# Tuning a helical minibinder against an outer membrane protein chaperone

The target is an outer membrane protein chaperone from Pseudomonadota: MKVSTLSVLAVALIGMSQVAHAETKIGFVNSDRVMREAGPAVRAQQRLEKEFEKRDQELQRMAKDLQSMQEDLDRNGATMAESDRRNKERAFNDLNRDFQRKQREFREDLNQRRNEELASVLDKANRTVKQIAEAEKFDVILQEAVYASPRIDITDKVIKSLSEGK

The starting design is a 74-residue minibinder: MDPFDLFLEAHETYERAREVMGDDGMDEEEQDEELEEFEEELEEYIELYKAMGGEFKVAEYKVSQIQRFRRRRR

Folding the sequences together gives this model.
């Protein structure tokens, strides 16, 4: 009996020592750097620019045309035949309404597409962070810290994995 | 700044610049000062996009239009 009681106490002490050696593994990721530097983020921004470039150019052309029409009316309106002036004013008003509508549509579409691309890249980034965390046995990955040592910072690894992967 | 906003921000900045360039009633010195601010904003967006490994041709064109306008007035 006395040996059994002593053995129970010794096992409890050994168990407490093993718990004291368990350390939480913390990592840090700079999300802003990931979003600026990772291949998928760069490609998403390039896709948006290419997708909207022609519509942006059309808006610029329409704005230039409106300016030219306004300048013509300002310079020559008093000496035009009345019917000619009214026709040009109607043409200006029609183009201006179309321009304003297209400008609103452009902003709305661009914002929607930007949100879609952002969500897609964040999803990929979060999956990559999770994969690294699981493979390297991290318990938590922080996105914000006043200070994080280079030892716990996995930002470069995340960027590299995202850019190579796929 | 959110890198996904660069194209939208460049568009909005240039639209404001175009309104200023078309305002014949504005004081010329005030107009030039405002256009300088918009030009600097667009140049910042160009540098951010370059840091991402790209070339922001749309914004570069817009800067050149502002610069051309400012030169003609001087």
């Amino acid at each position: 009996m006395k040996v059994s009681t002593l053995s129970v106490l010794a096992v409890a002490l050994i168990g407490m020592s093993q718990v004291a050696h368990a350390e939480t593994k913390i990592g840090f990721v700079n999300s802003d750097r990931v979003m600026r530097e990772a291949g998928p983020a760069v490609r998403a921004q390039q896709r948006l620019e290419k997708e909207f470039e022609k519509r942006d150019q059309e808006l610029q052309r329409m704005a230039k045309d409106l300016q030219s029409m306004q300048e013509d009316l300002d310079r020559n309106g008093a000496t035009m035949a009345e019917s000619d002036r009214r026709n040009k004013e109607r043409a200006f008003n029609d183009l201006n309404r179309d321009f304003q509508r297209k400008q609103r549509e452009f902003r709305e579409d661009l914002n929607q597409r930007r949100n879609e691309e952002l969500a897609s890249v964040l999803d990929k980034a979060n999956r990559t962070v999770k994969q690294i965390a699981e493979a390297e046995k991290f318990d938590v990955i922080l996105q914000e810290a006043v200070y994080a040592s280079p030892r716990i910072d996995i930002t470069d690894k995340v960027i590299k994995s995202l850019s190579e992967g796929k | 700044m959110d890198p996904f906003d660069l194209f939208l921000e460049a568009h909005e900045t240039y639209e404001r610049a175009r309104e200023v360039m078309g305002d014949d009633g504005m004081d010329e010195e005030e107009q030039d000062e405002e256009l300088e601010e918009f030009e600097e904003e667009l140049e910042e967006y160009i540098e951010l996009y370059k840091a991402m490994g790209g070339e922001f041709k749309v914004a570069e064109y817009k800067v050149s239009q502002i610069q051309r306008f400012r030169r003609r007035r001087r």

The site lies on the target's helices. It combines nonpolar residues, including M35, A41, F52, F99, F106, L110 and L118, with charged ones such as E49, D56, R107 and R114. The binder's first helix makes most of the starting contacts, with help from the second and third.

Every structure and every gain or loss in binding described here comes from computation, and none has been checked by experiment. Each design is made from the running best and compared with it.

## 1. What does Y61Q do in the third helix?

This design is predicted to bind more tightly than the start. The binder's Y61 packs against the target's Q60, which the smaller glutamine only brushes. Elsewhere, binder F7 gains target L48, and binder Y49 and V58 gain hydrogen bonds, while contacts with target D56 and Q60 are lost. Any benefit may come from this resettling. Y61Q is carried forward.

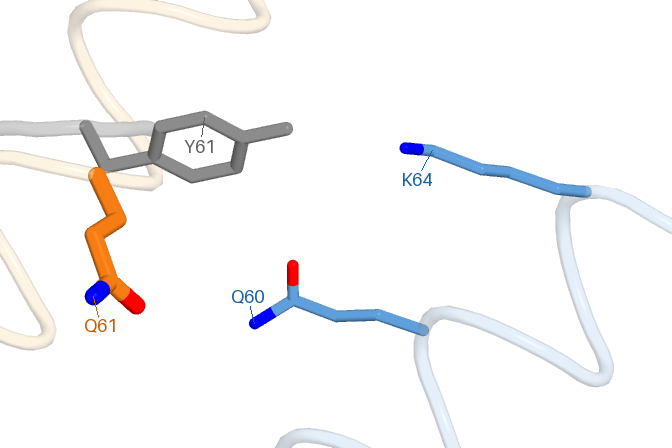
Y61Q near target Q60 and K64, with the old side chain in gray, the new one in orange and target residues in blue. Only one of the repeated predictions is pictured each time, with dashes for its possible hydrogen bonds; the description keeps to bonds found in a majority of the models.

## 2. How does the first helix respond to E15Q?

Predicted binding is reduced. The binder's E15 packs against the target's Q103 and hydrogen-bonds to it. Glutamine has a similar shape and can also form hydrogen bonds, yet the variant has no reliable modelled pose, so the contacts cannot explain the loss. E15 stays for now.

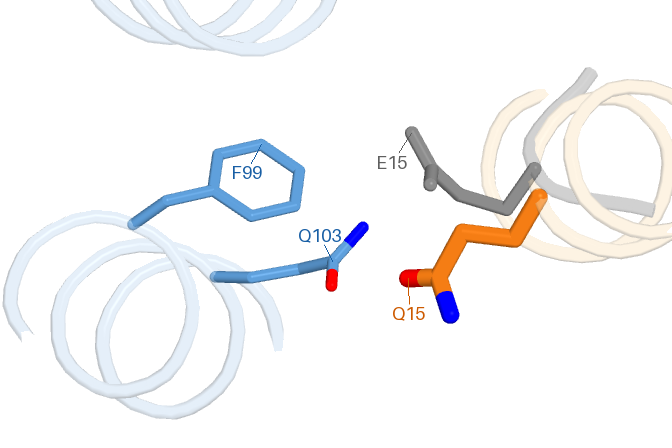
E15Q beside target F99 and Q103.

## 3. What happens with M52Y in the second helix?

The design underperforms in silico. The binder's M52 rests against the target's V42, and with tyrosine the complex cannot be modelled with confidence. A rigid ring may fit this spot less easily than a flexible methionine. The running best is unchanged.

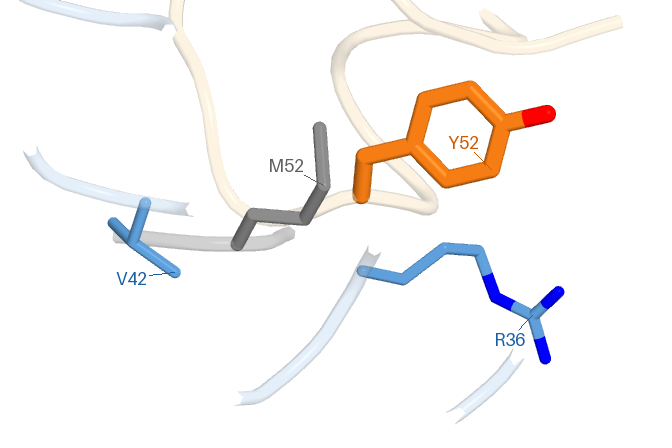
M52Y with target R36 and V42.

## 4. How do E12D and D24L fare together?

The pair is expected to make a weaker binder and is dropped. The binder's E12 packs on the target's R107 and forms a salt bridge with it, which the shorter aspartate might struggle to reach. D24L removes a binder loop charge near the like-charged target D74. With an uncertain pose and two mutations, the loss cannot be assigned to either.

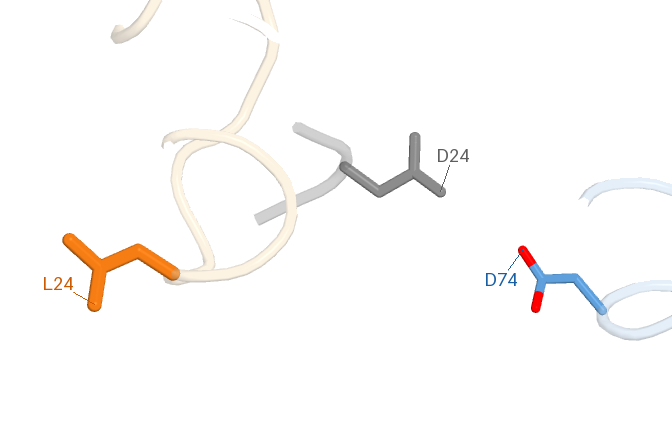
D24L near target D74, with the variant laid onto the earlier design's pose.

## 5. What does Y49R bring to the second helix?

Predicted binding is improved. The binder's Y49 packs on target Q45 and hydrogen-bonds to the backbone of Q46. Arginine instead forms a salt bridge with the target's E49, a plausible source of the gain. Binder H11 also recovers its hydrogen bond to target D56, although two backbone hydrogen bonds to target E49 disappear. Y49R joins Y61Q in the running best.

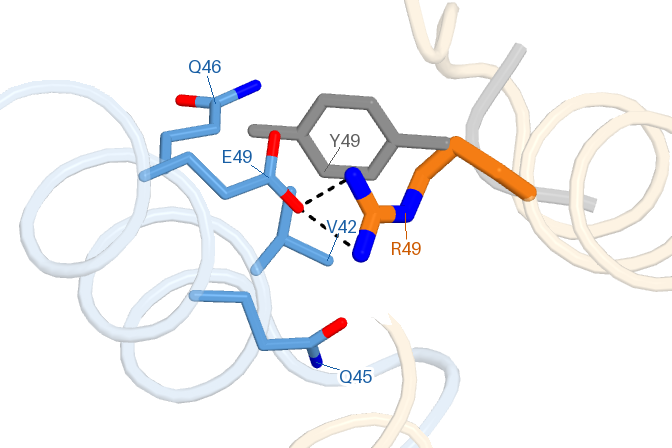
Y49R among target V42, Q45, Q46 and E49.

## 6. What if R49E reverses that charge?

This design is predicted to bind more weakly. The salt bridge gives way to two neighboring negative charges, the new binder glutamate and the target's E49. Binder H11 loses its bond to target D56 as well. Arginine outperforms both tyrosine and glutamate here, which suggests that charge complementarity matters, and it stays.

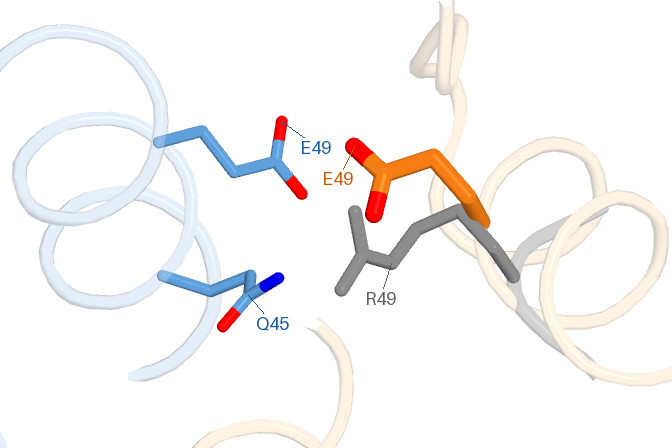
R49E facing target Q45 and E49.

## 7. What comes of combining H11N and M52Q?

Predicted binding is sharply reduced. The binder's H11 both hydrogen-bonds to target D56 and packs on F106, while binder M52 lies against target R36. Two amides would offer less packing surface than the ring and the methionine, but there is no dependable pose to test that idea or separate the mutations. Neither is kept.

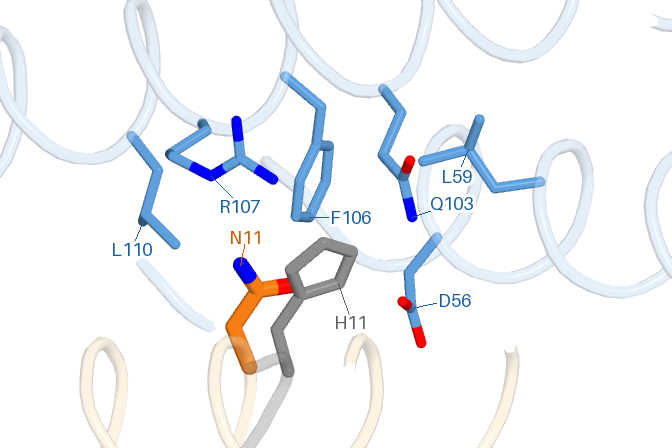
H11N surrounded by target D56, L59, Q103, F106, R107 and L110.

## 8. What does D2I do near the N-terminus?

The result is expected to be a much weaker binder. The binder's D2 forms a salt bridge with the target's R114, whereas isoleucine only grazes R114 and L118. The bond from binder H11 to target D56 also goes. An ion pair seems to have been traded for very little packing, and D2 is retained.

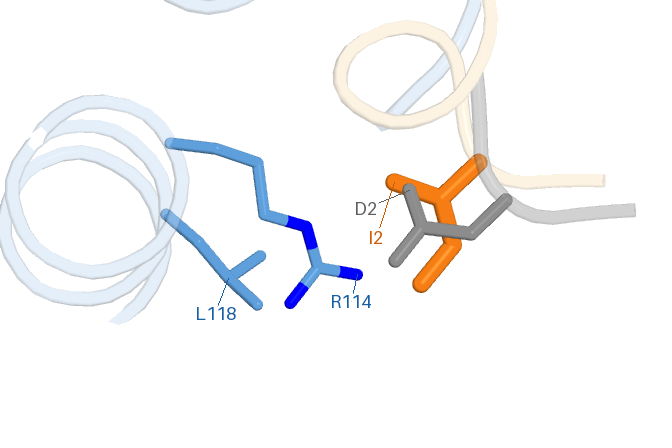
D2I next to target R114 and L118.

## 9. How does the design respond to E15M with V58N?

It outperforms the running best in silico by a wide margin. Binder position 15 gives up its hydrogen bond to target Q103, and the methionine packs on L59, Q60 and F99, a partly greasy surface suited to a flexible nonpolar chain. Binder V58 hardly reaches target E53 and D56, but asparagine hydrogen-bonds to both. Binder H11 also picks up target L59 and Q103. Either mutation or both could drive the gain, and both are carried forward.

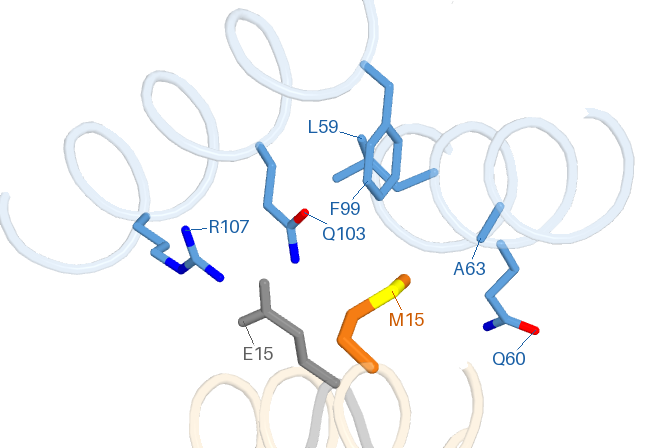
E15M with target L59, Q60, A63, F99, Q103 and R107.

## 10. What is the effect of Y14F with M52L?

Predicted binding is essentially unchanged. At binder position 14, phenylalanine packs on target Q60 as tyrosine does, so the hydroxyl looks dispensable. At binder position 52, leucine keeps target R36 and exchanges Q45 for E37. Both substitutions appear tolerated, though opposing effects could cancel. The running best keeps Y14 and M52.

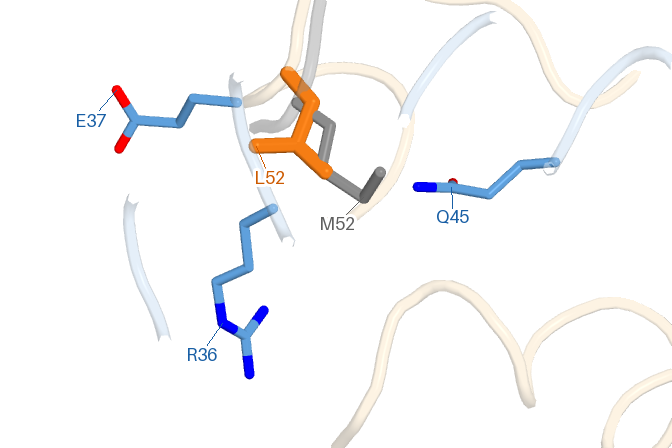
M52L beside target R36, E37 and Q45.

## 11. How does Q65F affect the third helix?

The design is predicted to bind far more weakly. The binder's Q65 hydrogen-bonds to the target's Q60 and K64, and a phenylalanine side chain can make neither bond. Losing those polar links is a reasonable explanation, although the variant's placement is too uncertain to confirm it. Q65 stays.

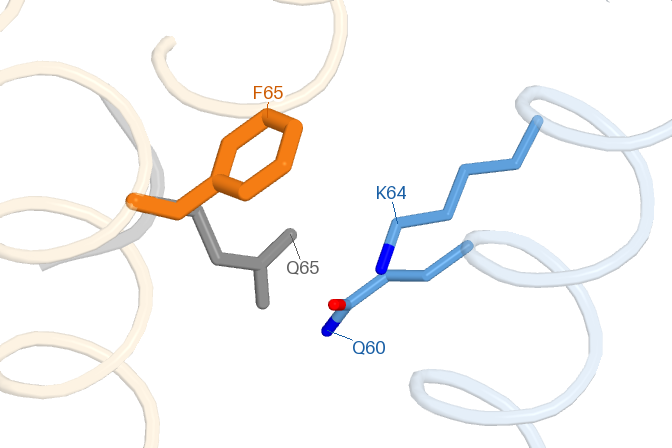
Q65F near target Q60 and K64, with the variant superimposed on the earlier design's pose.

## 12. What follows from F7M in the middle of the interface?

Predicted binding is greatly reduced. The binder's F7 packs on target E49, F52, D56 and F106. Methionine keeps the first two and adds L110, but lets go of D56 and F106. Nearby, binder F4 loses target M35 and A41. The broad ring probably fills this aromatic patch and helps seat the helix in a way a slender chain cannot, and F7 remains.

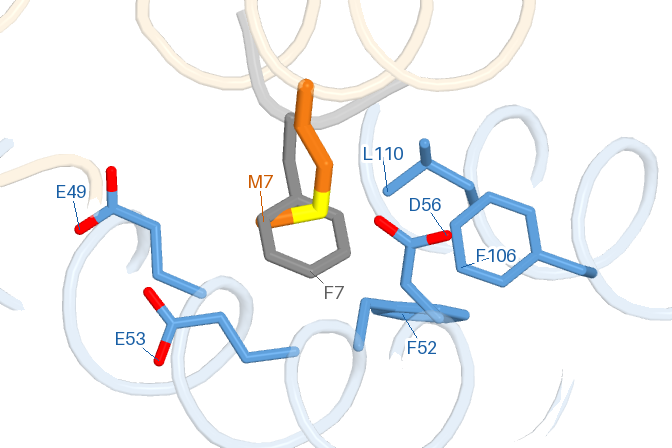
F7M among target E49, F52, E53, D56, F106 and L110.

## 13. What does F56L do in the loop before the third helix?

It underperforms badly in silico. Both phenylalanine and leucine make only glancing contact with the target's E49, so the local contacts explain little. However, binder N58 loses its bonds to target E53 and D56, and binder M15 loses target Q60. The binder's F56 may help hold those residues in position, and it is kept.

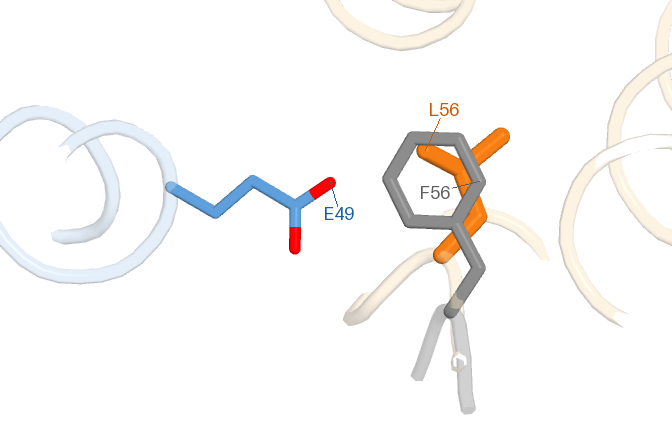
F56L near target E49.

## 14. What happens when A51E accompanies Q65F?

This too is expected to be a much weaker binder. The binder's A51 has no consistent target contact, while Q65F again removes the amide that bonds to target Q60 and K64. No trustworthy pose emerges. Q65F alone gives a large loss, so all we learn about A51E is that it does not rescue it. Both are discarded.

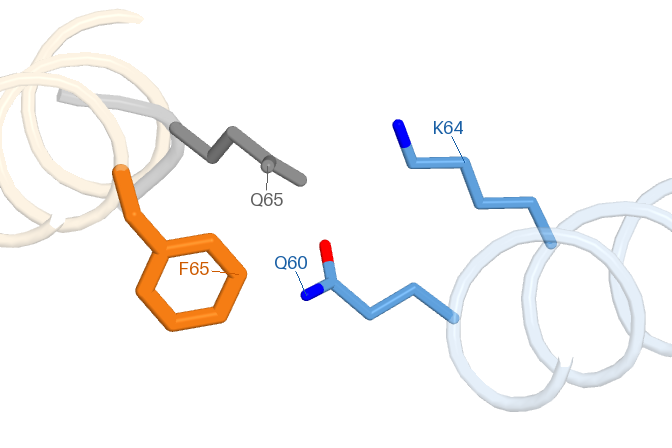
Q65F with target Q60 and K64, shown by overlaying the variant on the earlier design's pose.

## 15. How does N58E compare with the running best?

It is predicted to bind more weakly. The binder's N58 hydrogen-bonds to target E53 and D56, while glutamate puts a negative charge near target E49 and E53. Asparagine can donate hydrogen bonds to carboxylates and a charged glutamate cannot, so lost bonds and repulsion probably both contribute. N58 stays.

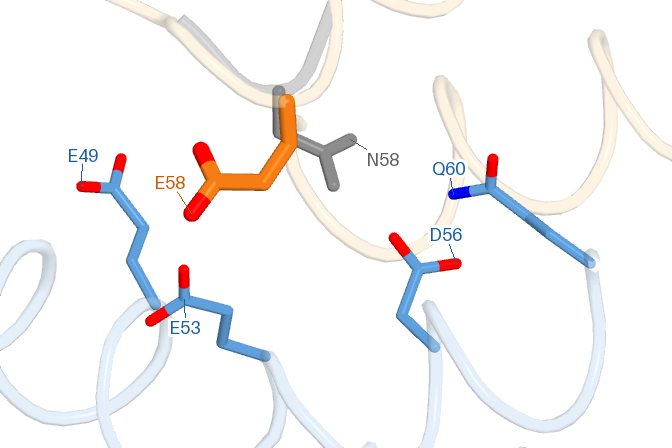
N58E beside target E49, E53, D56 and Q60.

## 16. What does R18E change along the first helix?

Predicted binding is heavily reduced. The binder's R18 packs on target A63 and K64 and hydrogen-bonds to Q67. Glutamate keeps only A63 and forms no salt bridge with K64, despite their opposite charges. Binder K62 also loses its salt bridge to target D56. Arginine's reach and hydrogen bonding seem to count for more than charge pairing here, and R18 is retained.

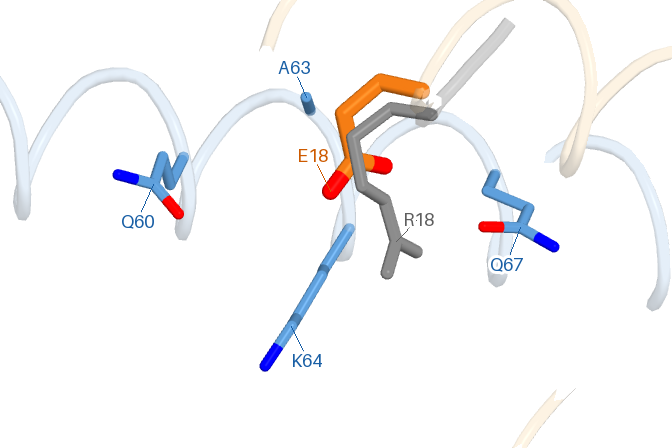
R18E with target Q60, A63, K64 and Q67.

## 17. How do Y14T and Q61H perform as a pair?

They underperform by a large margin in silico. The binder's Y14 packs on target Q60, which threonine scarcely reaches. Binder Q61 only skims target E53 and Q57, and histidine makes no lasting contact. Binder H11, E12 and N58 each lose a contact too. A need for a ring at position 14 would fit the earlier phenylalanine result, but Q61H may share responsibility. Neither is carried forward.

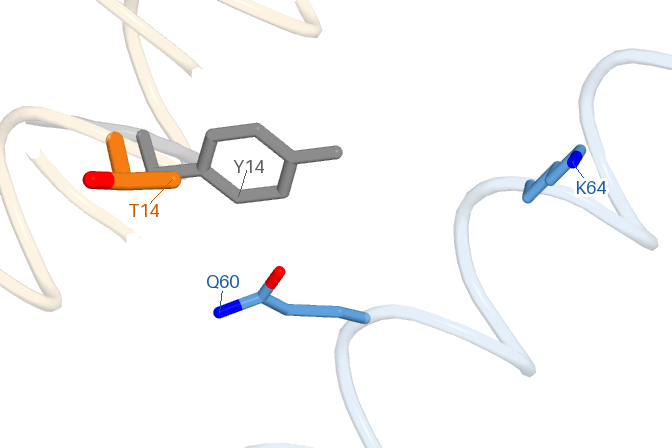
Y14T near target Q60 and K64.

## 18. What does P3T do at the start of the first helix?

The design is expected to be a weaker binder. The binder's P3 packs on target R36, while threonine makes only faint contact with Q45 and E49. Next door, binder F4 gains target L48 but loses M35, A41 and E117. Proline's rigidity may set the angle at which F4 meets the target, and P3 stays.

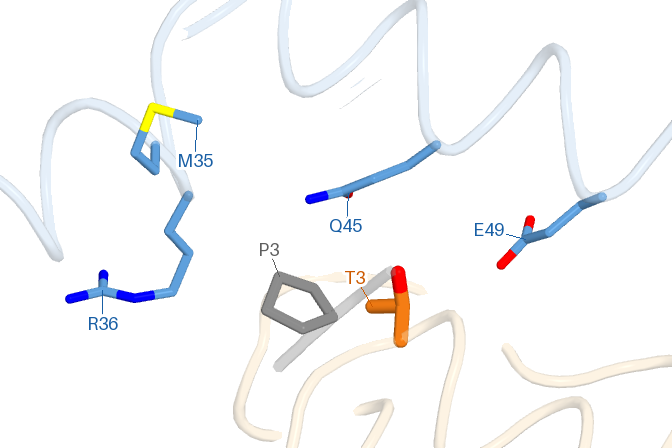
P3T with target M35, R36, Q45 and E49.

## 19. What is the effect of N58Y?

Predicted binding is much reduced. Tyrosine replaces the compact binder amide that bonds to target E53 and D56, and the model no longer settles on a convincing pose. The ring may be too bulky to recreate those bonds. The running best keeps N58.

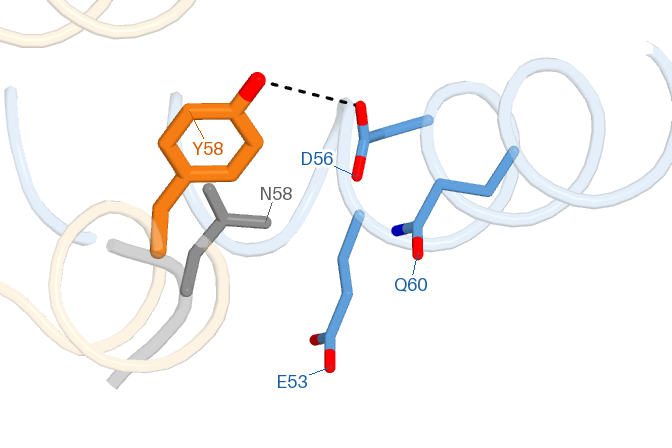
N58Y next to target E53, D56 and Q60.

## What does this target want from a binder?

The best design overall is design 9, which carries E15M, Y49R, V58N and Y61Q and is predicted to bind far more tightly than the start: MDPFDLFLEAHETYMRAREVMGDDGMDEEEQDEELEEFEEELEEYIELRKAMGGEFKNAEQKVSQIQRFRRRRR

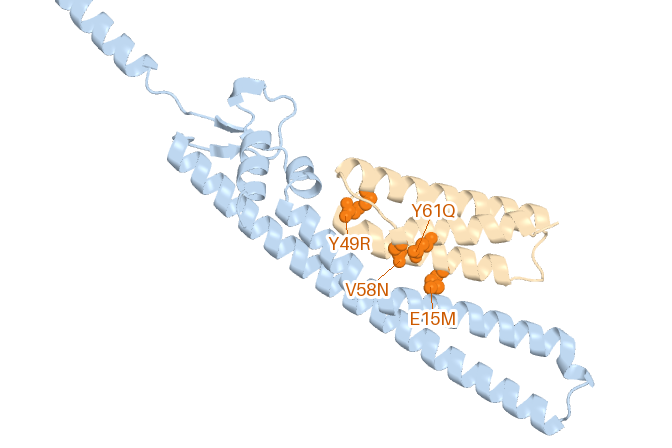
The whole final complex, with the target in pale blue, the binder in pale orange and side chains that differ from the start as orange spheres.

Its modelled interface is confident and runs mainly along the first helix. The predictions favor an aromatic binder F7 against target F52 and F106, with a rigid P3 ahead of F4. Binder F4 and L8 cover more nonpolar surface, though neither is mutated here. The best design also has binder H11 bonding to target D56 and Q103, a ring at position 14 against target Q60, and M15 against target L59 and F99, but the evidence for these choices comes from paired mutations.

Around that core, the predictions favor closely matched polar groups. The binder's R49 and K62 pair with target E49 and D56, while its D5 and E12 pair with target R114 and R107. Binder R18 reaches target Q67, N58 bonds to target E53 and D56, and Q65 bonds to target Q60 and K64. The binder's D2 and F56 are worth keeping even though neither is a prominent contact in the final model.

The predictions argue against acidic side chains at binder positions 18, 49 and 58, against placing aromatic rings at 52, 58 or 65, and against trading the rings at 7 and 56 for aliphatic chains.